# Minibinder designs against a Streptomyces dioxygenase family protein

The target was a 2,4'-dihydroxyacetophenone dioxygenase family protein from Streptomyces.

Target sequence: MVPPEIAVAAMPDDDRVWVPQAPNVWFRPLMFNTVTGQWCNLLKVTASGIVSRHRHPGVVFGYVVKGKWHYYEHDWVAEAGHFVYEPPGEIHTLAVPPDCDEMITFFNINGAMAYVDENGVQTGYEDTFTKIDMCRAHYEKVGLGGGYVDQFIR

Starting binder sequence: MAERLNIDPEASEEEKEEKAEEILEELREYLEENADDPELSPYVGSDEKVAEFAQAEVNEILEDDDVSEEEKKGARTALMYAAMFAYKNR

Modelled complex:
Amino acid sequence: MVPPEIAVAAMPDDDRVWVPQAPNVWFRPLMFNTVTGQWCNLLKVTASGIVSRHRHPGVVFGYVVKGKWHYYEHDWVAEAGHFVYEPPGEIHTLAVPPDCDEMITFFNINGAMAYVDENGVQTGYEDTFTKIDMCRAHYEKVGLGGGYVDQFIR
Amino acid sequence: MAERLNIDPEASEEEKEEKAEEILEELREYLEENADDPELSPYVGSDEKVAEFAQAEVNEILEDDDVSEEEKKGARTALMYAAMFAYKNR
């Protein structure tokens, strides 16, 4: 038996689908694979939003839908239309430059996110299961119902 | 803090980098002088912690409707260059 397909409007005209991750950072879930731990989401970052310093134990693929972003640790800039491959283990901090007000990027994340401080000590942890919990709590709070996330779970 | 967290977006790269270094130093001194304050003590120490403080302050500036768009852009520029300086020069 194969899991059902997903075909969904990724960015519907309903801002409640965006789940807060950090100040000026939201994600919009598209698929959670509970067998492999992989997940897919859109990430939206505005203004001075930062995805704090972190490491992924698995590979990450990205495709920039809108705007641009960069890592504080690197000199390249990812822009709309760019494909991004992130090897496992690299530590980086994602931000939006001041000439961009909003970025939206599709990410396929094949492992967890381990937030780390300047000494390499883990300060936070997210994976497909913690992200599901975040979605459930948020969707209940905003009136979509906690079960709204179930359509994306595989 | 808005006065301190301001870099001219049209300045040269060298000028922005010099200002960012000055901003980090000034913020570090401020945080050290107020290290007994439990709301500020988490930011005392490394340049990265100081940059985290700058991010929080810039977020407040951006949410203040009484701050001009020009001042907001200066604050975002200050955050970018201070954070890059902090994260690249460890």
């Amino acid at each position: 038996m194969v899991p059902p397909e997903i075909a969904v409007a990724a960015m519907p005209d309903d801002d409640r689908v965006w789940v807060p991750q950090a100040p000026n950072v939201w994600f919009r879930p598209l698929m959670f694979n509970t067998v492999t731990g992989q997940w897919c989401n859109l990430l939206k970052v505005t203004a001075s939003g930062i995805v704090s310093r972190h490491r992924h134990p698995g590979v990450v693929f990205g495709y920039v839908v809108k705007g641009k972003w960069h890592y504080y640790e690197h000199d390249w800039v990812a822009e709309a239309g760019h494909f991004v491959y992130e090897p496992p283990g690299e530590i980086h901090t994602l931000a939006v430059p001041p000439d961009c007000d909003e970025m939206i990027t599709f990410f396929n994340i094949n492992g967890a996110m381990a937030y780390v401080d300047e000494n390499g000590v883990q300060t936070g942890y997210e994976d497909t299961f913690t992200k599901i919990d975040m979605c459930r709590a948020h969707y209940e709070k905003v009136g979509l119902g906690g079960g709204y996330v179930d359509q994306f779970i595989r | 803090m808005a006065e301190r967290l301001n870099i001219d977006p049209e300045a040269s790269e060298e000028e922005k980098e010099e200002k960012a270094e000055e901003i980090l130093e000034e913020l570090r001194e401020y945080l050290e002088e107020n290290a007994d304050d439990p709301e500020l003590s988490p930011y005392v120490g490394s340049d990265e912690k100081v940059a985290e403080f700058a991010q929080a302050e810039v977020n407040e500036i951006l949410e203040d409707d009484d701050v001009s768009e020009e001042e907001k852009k200066g604050a975002r520029t200050a955050l970018m260059y201070a954070a890059m300086f902090a994260y690249k020069n460890r």

All structures and effects on binding described here were computed, and none was measured in an experiment.

## Design 1

With Ala83→Glu/Lys88→Glu in the binder's helix 3, predicted affinity fell sharply, and the starting design remained the incumbent. Ala83 had rested against the target's Tyr72, and Lys88 had formed a salt bridge with the target's Asp75. The variant could not be placed reliably. Possible causes were a carboxylate crowded against the aromatic ring and repulsion from Asp75.

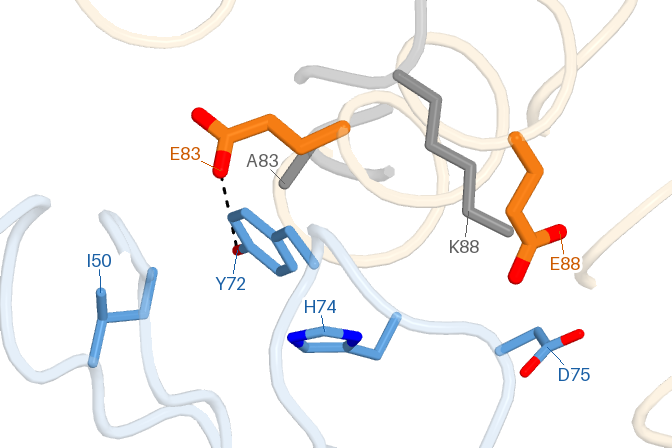
Ala83→Glu/Lys88→Glu near the target's Tyr72 and Asp75, with old side chains gray, new ones orange and target residues blue. Each close-up shows one of several predicted models, with close polar atoms joined by dashes; a bond that most other predictions lack is treated as absent in the text.

## Design 2

Lys49→Leu/Leu79→Ile caused a large fall in predicted affinity. Lys49, in helix 2, had only grazed the target's Glu118, while Leu79, in helix 3, had lain against the target's Ser48. No dependable binding mode emerged. Isoleucine branches close to the backbone and may have fitted poorly, but these modest contacts did not explain so large a loss.

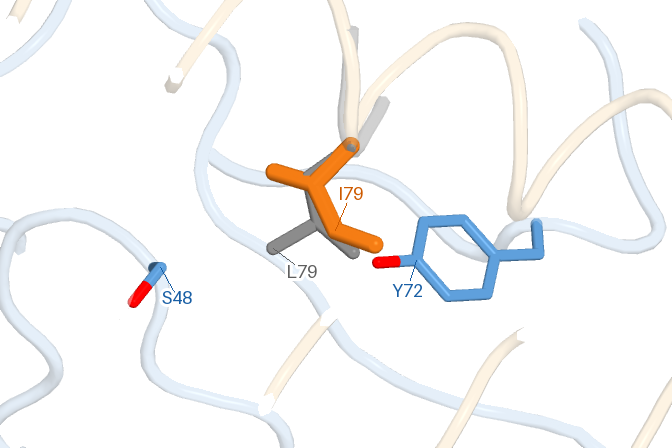
Leu79→Ile near the target's Ser48 and Tyr72, with the variant laid onto the earlier design's pose.

## Design 3

Predicted affinity fell steeply with Gln55→Leu/Val58→Asn/Leu62→Glu, all in helix 2. Gln55 had hydrogen-bonded to the backbone of the target's Ser48 and touched its Ile50; Val58 and Leu62 had brushed the same loop. The variant's placement was uncertain. A leucine side chain cannot make that hydrogen bond, although the two polar replacements could also have contributed.

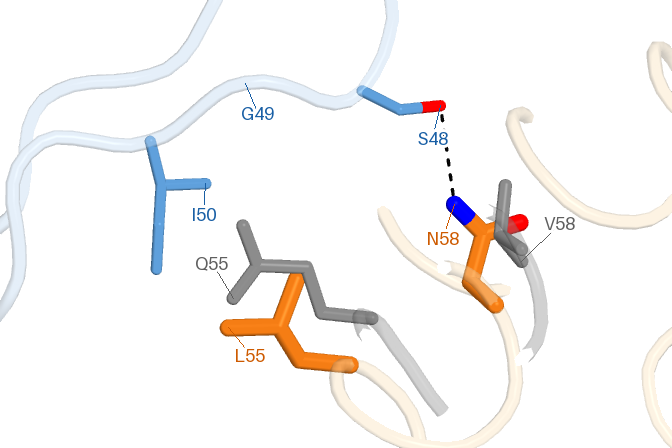
Gln55→Leu/Val58→Asn beside the target's Ser48, Gly49 and Ile50.

## Design 4

Met84→Tyr/Tyr87→Ile, in helix 3, lowered predicted affinity greatly. Met84 had contacted the target's His70 and Tyr72, and Tyr87 had spread across its Arg53, Tyr72, Glu73 and Thr93. No trustworthy complex was obtained. Isoleucine probably could not cover the same surface as the ring, and tyrosine may have been too bulky at 84.

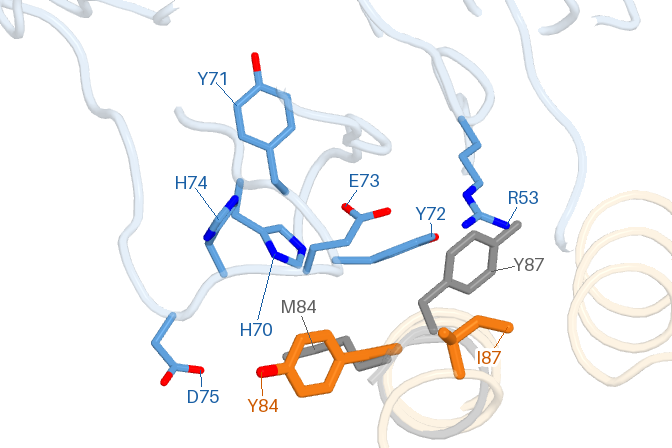
Met84→Tyr/Tyr87→Ile near the target's Arg53, His70, Tyr72 and Glu73, overlaid on the earlier design's pose.

## Design 5

With Asn59→Leu/Met80→Tyr, predicted affinity rose, and this design became the incumbent. In helix 2, Leu59 traded asparagine's hydrogen bonds to the target's Asn24 and Ser48 for nonpolar contact with Pro23 and Asn24. In helix 3, Met80 had touched the target's His70, Pro97 and Pro98. Tyr80 hydrogen-bonded to His70 and lay against Tyr72 and the whole stretch from Ala95 to Pro98.

Aromatic rings sit well against prolines, so the wider coverage was a plausible source of the gain, though neither edit was tested alone. The gain came despite lost contacts, including the salt bridge from the binder's Lys88 to the target's Asp75.

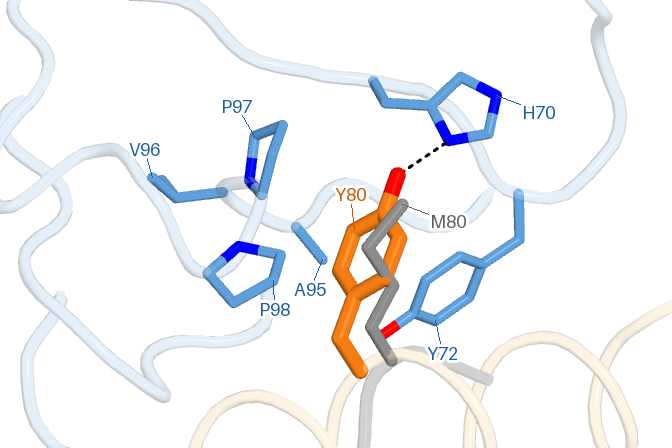
Met80→Tyr among the target's His70, Tyr72 and Ala95 to Pro98.

## Design 6

Ala56→Glu/Met84→Lys lowered predicted affinity. Ala56, in helix 2, had made no lasting contact, whereas Glu56 reached the target's Pro23. Lys84 kept methionine's contact with the target's Tyr72 and added a hydrogen bond to it through its own backbone. The added contacts did not explain the decline, though neither new charge found a salt bridge to offset any loss of surrounding water.

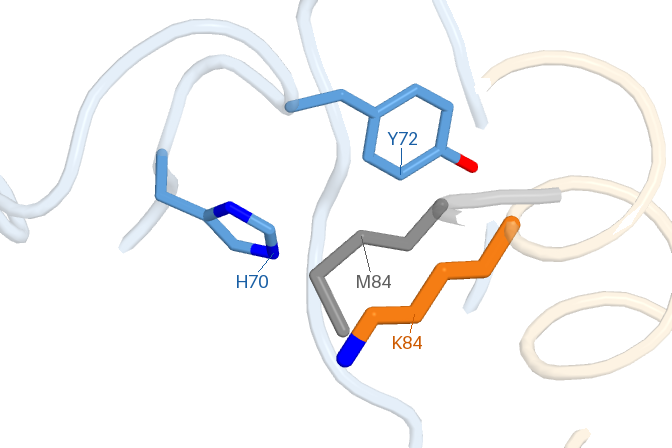
Met84→Lys beside the target's His70 and Tyr72.

## Design 7

Predicted affinity fell with Leu62→Met/Thr77→Val/Ala83→Ile. Met62 gave up leucine's contact with the target's Ala47 and only skimmed Ser48. Val77, in helix 3, touched the target's Pro98 as threonine had, and Ile83 reached its Ile50 as well as Tyr72. Elsewhere, the binder's Leu59 lost contact with Asn24, and its Arg76 with Pro98. These losses may have outweighed the extra hydrophobic contact at 83.

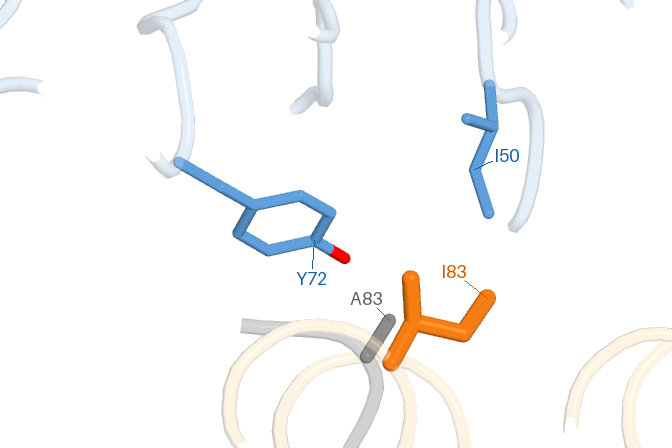
Ala83→Ile beside the target's Ile50 and Tyr72.

## Design 8

Glu48→Lys/Leu79→Pro/Tyr80→Leu sent predicted affinity far down. The binder's Glu48, in helix 2, had formed a salt bridge with the target's Arg53, although it also sat near the like-charged Glu118. No reliable pose was found, and each edit was a plausible cause. Lysine reversed the charge facing Arg53, proline could distort helix 3, and leucine lacked the ring and hydroxyl of Tyr80.

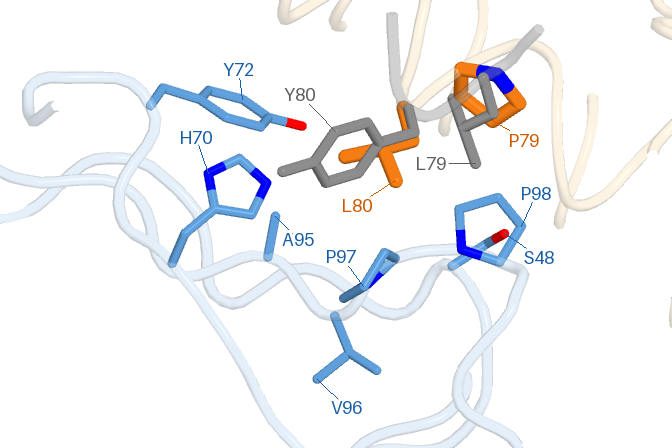
Leu79→Pro/Tyr80→Leu near the target's Ser48, His70, Tyr72 and Ala95 to Pro98.

## Design 9

A large fall in predicted affinity followed Arg76→Asn/Tyr80→Leu. Arg76, in helix 3, had lain against the target's Ala47 and Pro98, hydrogen-bonded to the Pro98 backbone and paired with Asp101. The variant had no convincing position on the target. Short, neutral asparagine could not supply the salt bridge, while Leu80 again gave up the side-chain hydrogen bond to the target's His70.

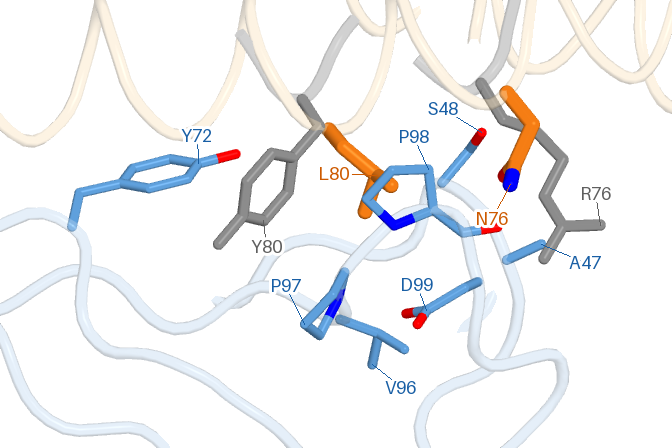
Arg76→Asn/Tyr80→Leu near the target's Ala47, Tyr72 and Val96 to Asp99, superimposed on the earlier design's pose.

## Design 10

With Ala11→Leu/Ala83→Lys/Met84→Lys, predicted affinity fell heavily. Ala11, in a binder loop, had made no persistent target contact, but Ala83 and Met84 had both met the target's Tyr72. The binding mode became uncertain. As in design 1, a charge at 83 may have been poorly suited to the surface formed by the target's Ile50 and Tyr72.

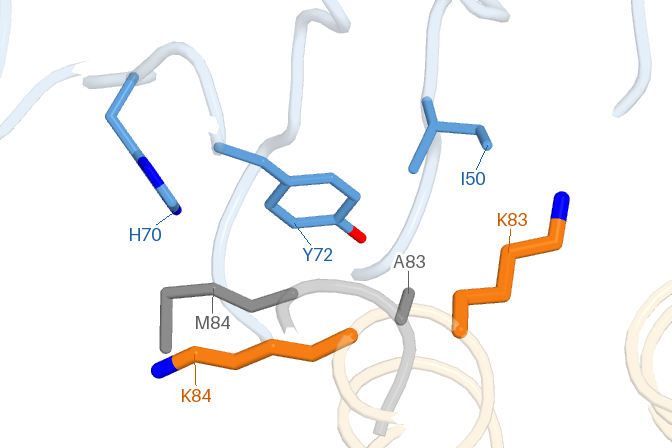
Ala83→Lys/Met84→Lys near the target's Ile50, His70 and Tyr72.

## Design 11

Gln55→His/Leu59→Lys produced a steep fall in predicted affinity. Gln55 had bonded to the backbone of the target's Ser48, and Leu59 had covered its Pro23 and Asn24. No credible complex was predicted. Histidine may have lacked the reach and geometry for that bond, and lysine put a charge where only neutral residues had served.

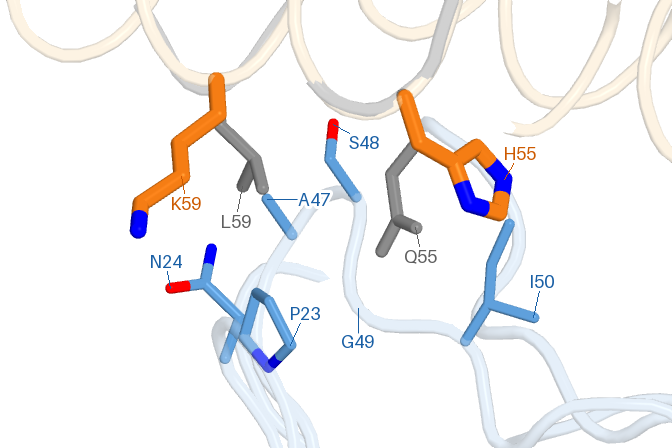
Gln55→His/Leu59→Lys near the target's Pro23, Asn24 and Ser48, with the variant placed on the earlier design's pose.

## Design 12

Leu79→Phe/Met84→Glu raised predicted affinity, making this design the incumbent. Phe79 lay against the target's Ser48 and Glu84 against its Tyr72, just as their predecessors had, while the binder's Arg76 lost its nonpolar contact with Pro98. The unchanged partners left the gain unexplained. The larger ring may have filled the space by Ser48 better, and glutamate's methylenes could still meet Tyr72.

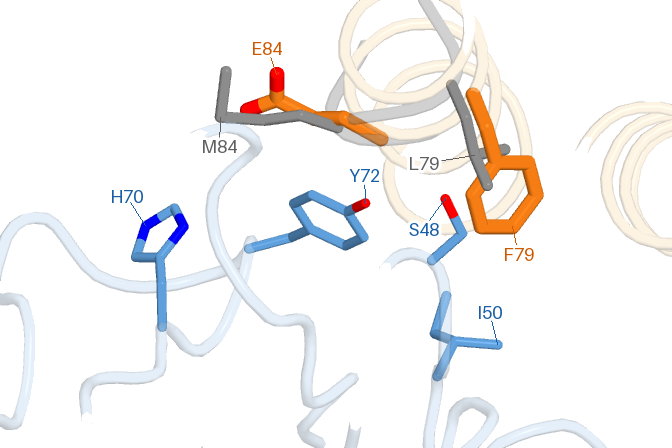
Leu79→Phe/Met84→Glu beside the target's Ser48, Ile50, His70 and Tyr72.

## Design 13

Predicted affinity fell a long way with Gln55→Arg/Tyr80→Arg/Glu84→Lys. The incumbent's residues had engaged the target's Ser48 backbone, its His70 and proline-rich loop, and its Tyr72, respectively. The variant could not be positioned with confidence. Arginine probably suited the largely nonpolar site around 80 poorly, but the three added positive charges could not be judged separately.

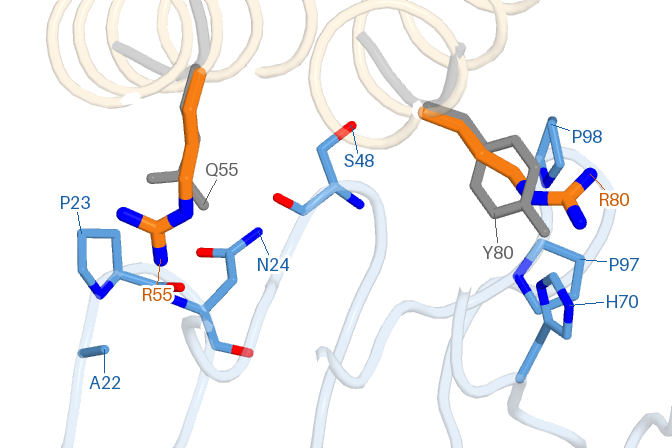
Gln55→Arg/Tyr80→Arg near the target's Asn24, Ser48, His70, Pro97 and Pro98, overlaid on the earlier design's pose.

## Design 14

Phe79→Tyr/Glu84→Asp reduced predicted affinity. Tyr79 still touched the target's Ser48 and Asp84 its Tyr72, so the contacts offered no clear reason. The added hydroxyl gained no hydrogen bond to the target, and aspartate is shorter and less favorable in a helix than glutamate; either might have mattered.

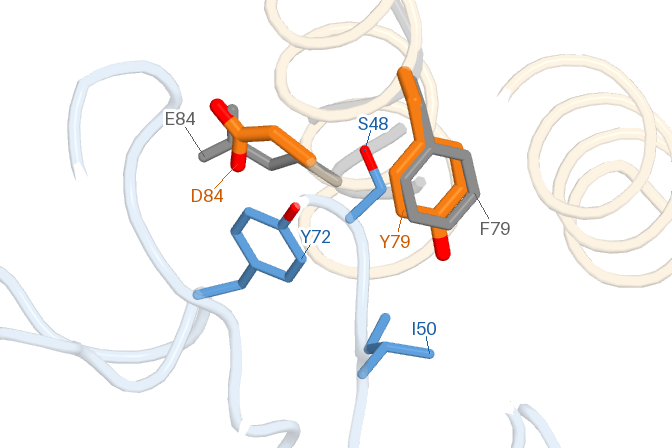
Phe79→Tyr/Glu84→Asp near the target's Ser48, Ile50 and Tyr72.

## Design 15

With Arg76→Tyr/Glu84→Met, predicted affinity fell sharply. Tyr76 touched the target's Ala47 and Pro98 and kept a hydrogen bond to the Pro98 backbone, but lost the Cys100 backbone bond and the Asp101 salt bridge. Met84, like glutamate, contacted the target's Tyr72. New hydrogen bonds from the binder's Ser46 and Lys73 did not compensate. Together with design 9, this suggested that the charge at 76 mattered, although the reversion at 84 may have shared the cost.

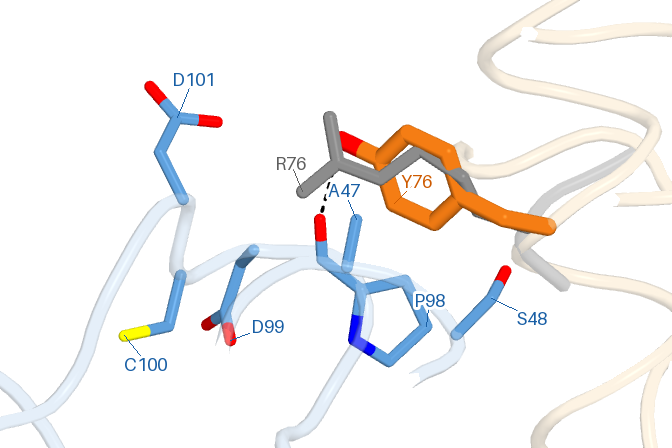
Arg76→Tyr beside the target's Ala47 and Pro98 to Asp101.

## Design 16

Leu59→Asn/Tyr80→Met brought a large fall in predicted affinity. Reversing the edits of design 5 restored Asn59's hydrogen bonds to the target's Asn24 and Ser48. Met80, however, reached only the target's Val96, Pro97 and Pro98, losing His70, Tyr72 and Ala95. The binder's Arg76 also lost its hydrogen bonds to the target backbone, hinting that Tyr80 helped seat helix 3.

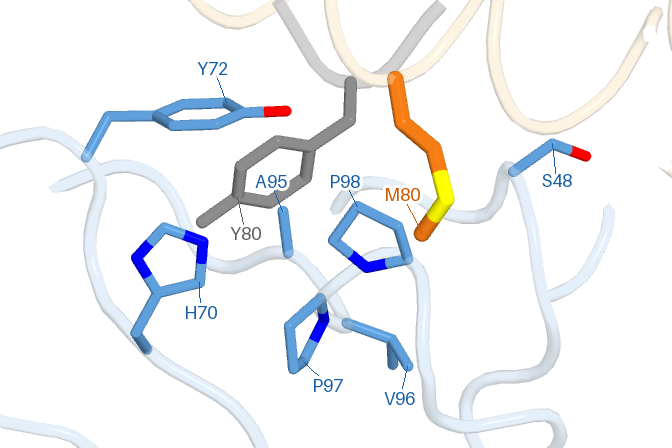
Tyr80→Met near the target's His70, Tyr72 and Ala95 to Pro98.

## Design 17

Predicted affinity rose with Ala83→Phe/Phe85→Lys/Lys88→Leu, all in helix 3, and this design became the incumbent. Phe83 spanned the target's Ile50 and Tyr72, where alanine had reached only Tyr72. Leu88 stayed against Tyr72 but gave up lysine's hydrogen bond to its backbone. Neither residue at 85 made sustained target contact.

The binder's Tyr87 gained a hydrogen bond to the target's Arg53 backbone while losing contact with Ile50. A fuller hydrophobic cover around Tyr72 probably helped. Ile83 had reached the same partners in design 7, so ring shape or the accompanying edits may have made the difference.

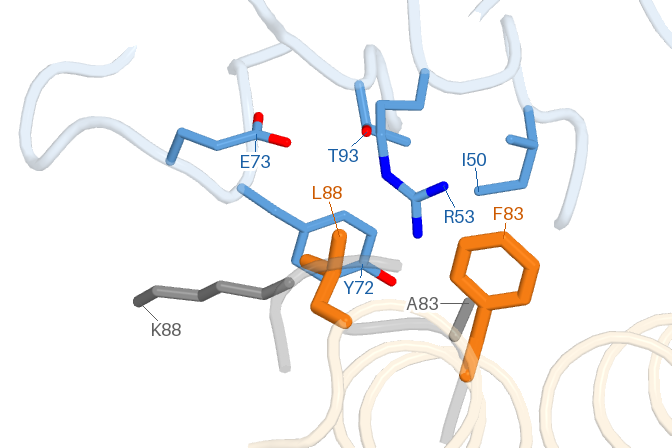
Ala83→Phe/Lys88→Leu near the target's Ile50, Arg53, Tyr72 and Glu73.

## The final design

Design 17 was the best overall, with a confidently modelled interface and predicted affinity far above that of the start. It carried Asn59→Leu/Leu79→Phe/Met80→Tyr/Ala83→Phe/Met84→Glu/Phe85→Lys/Lys88→Leu, accumulated from designs 5, 12 and 17.

Final binder sequence: MAERLNIDPEASEEEKEEKAEEILEELREYLEENADDPELSPYVGSDEKVAEFAQAEVLEILEDDDVSEEEKKGARTAFYYAFEKAYLNR

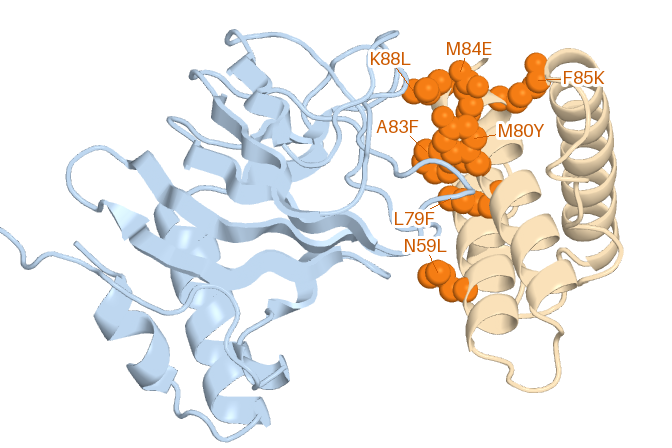
The whole final complex, with the target pale blue, the binder pale orange and side chains that differ from the start shown as orange spheres.

## What this target wants from a binder

The predictions favored an aromatic face on helix 3 set against the target's loops, though edits always came in groups and individual preferences remained inferences. Tyr80 joined the target's His70 and Tyr72 to its Val96 to Pro98 stretch. Phe79 and Phe83 covered the target's Ser48, Ile50 and Tyr72, and Tyr87 met its Arg53 and Thr93. Glu84 and Leu88 completed the cover of Tyr72.

Around this face, the favored designs kept the binder's Arg76 paired with the target's Asp101, Glu48 paired with its Arg53, and Gln55 bonded to its Ser48 backbone. Leucines at 59 and 62 supplied nonpolar contact with the target's Pro23 and Ala47.

The predictions disfavored designs that replaced Glu48, Gln55, Arg76, Tyr80 or Tyr87, placed a charge at 83, put lysine at 59 or 84, or put isoleucine or proline at 79. Hydrogen bonds from 59 and 88 appeared expendable when nonpolar contact took their place.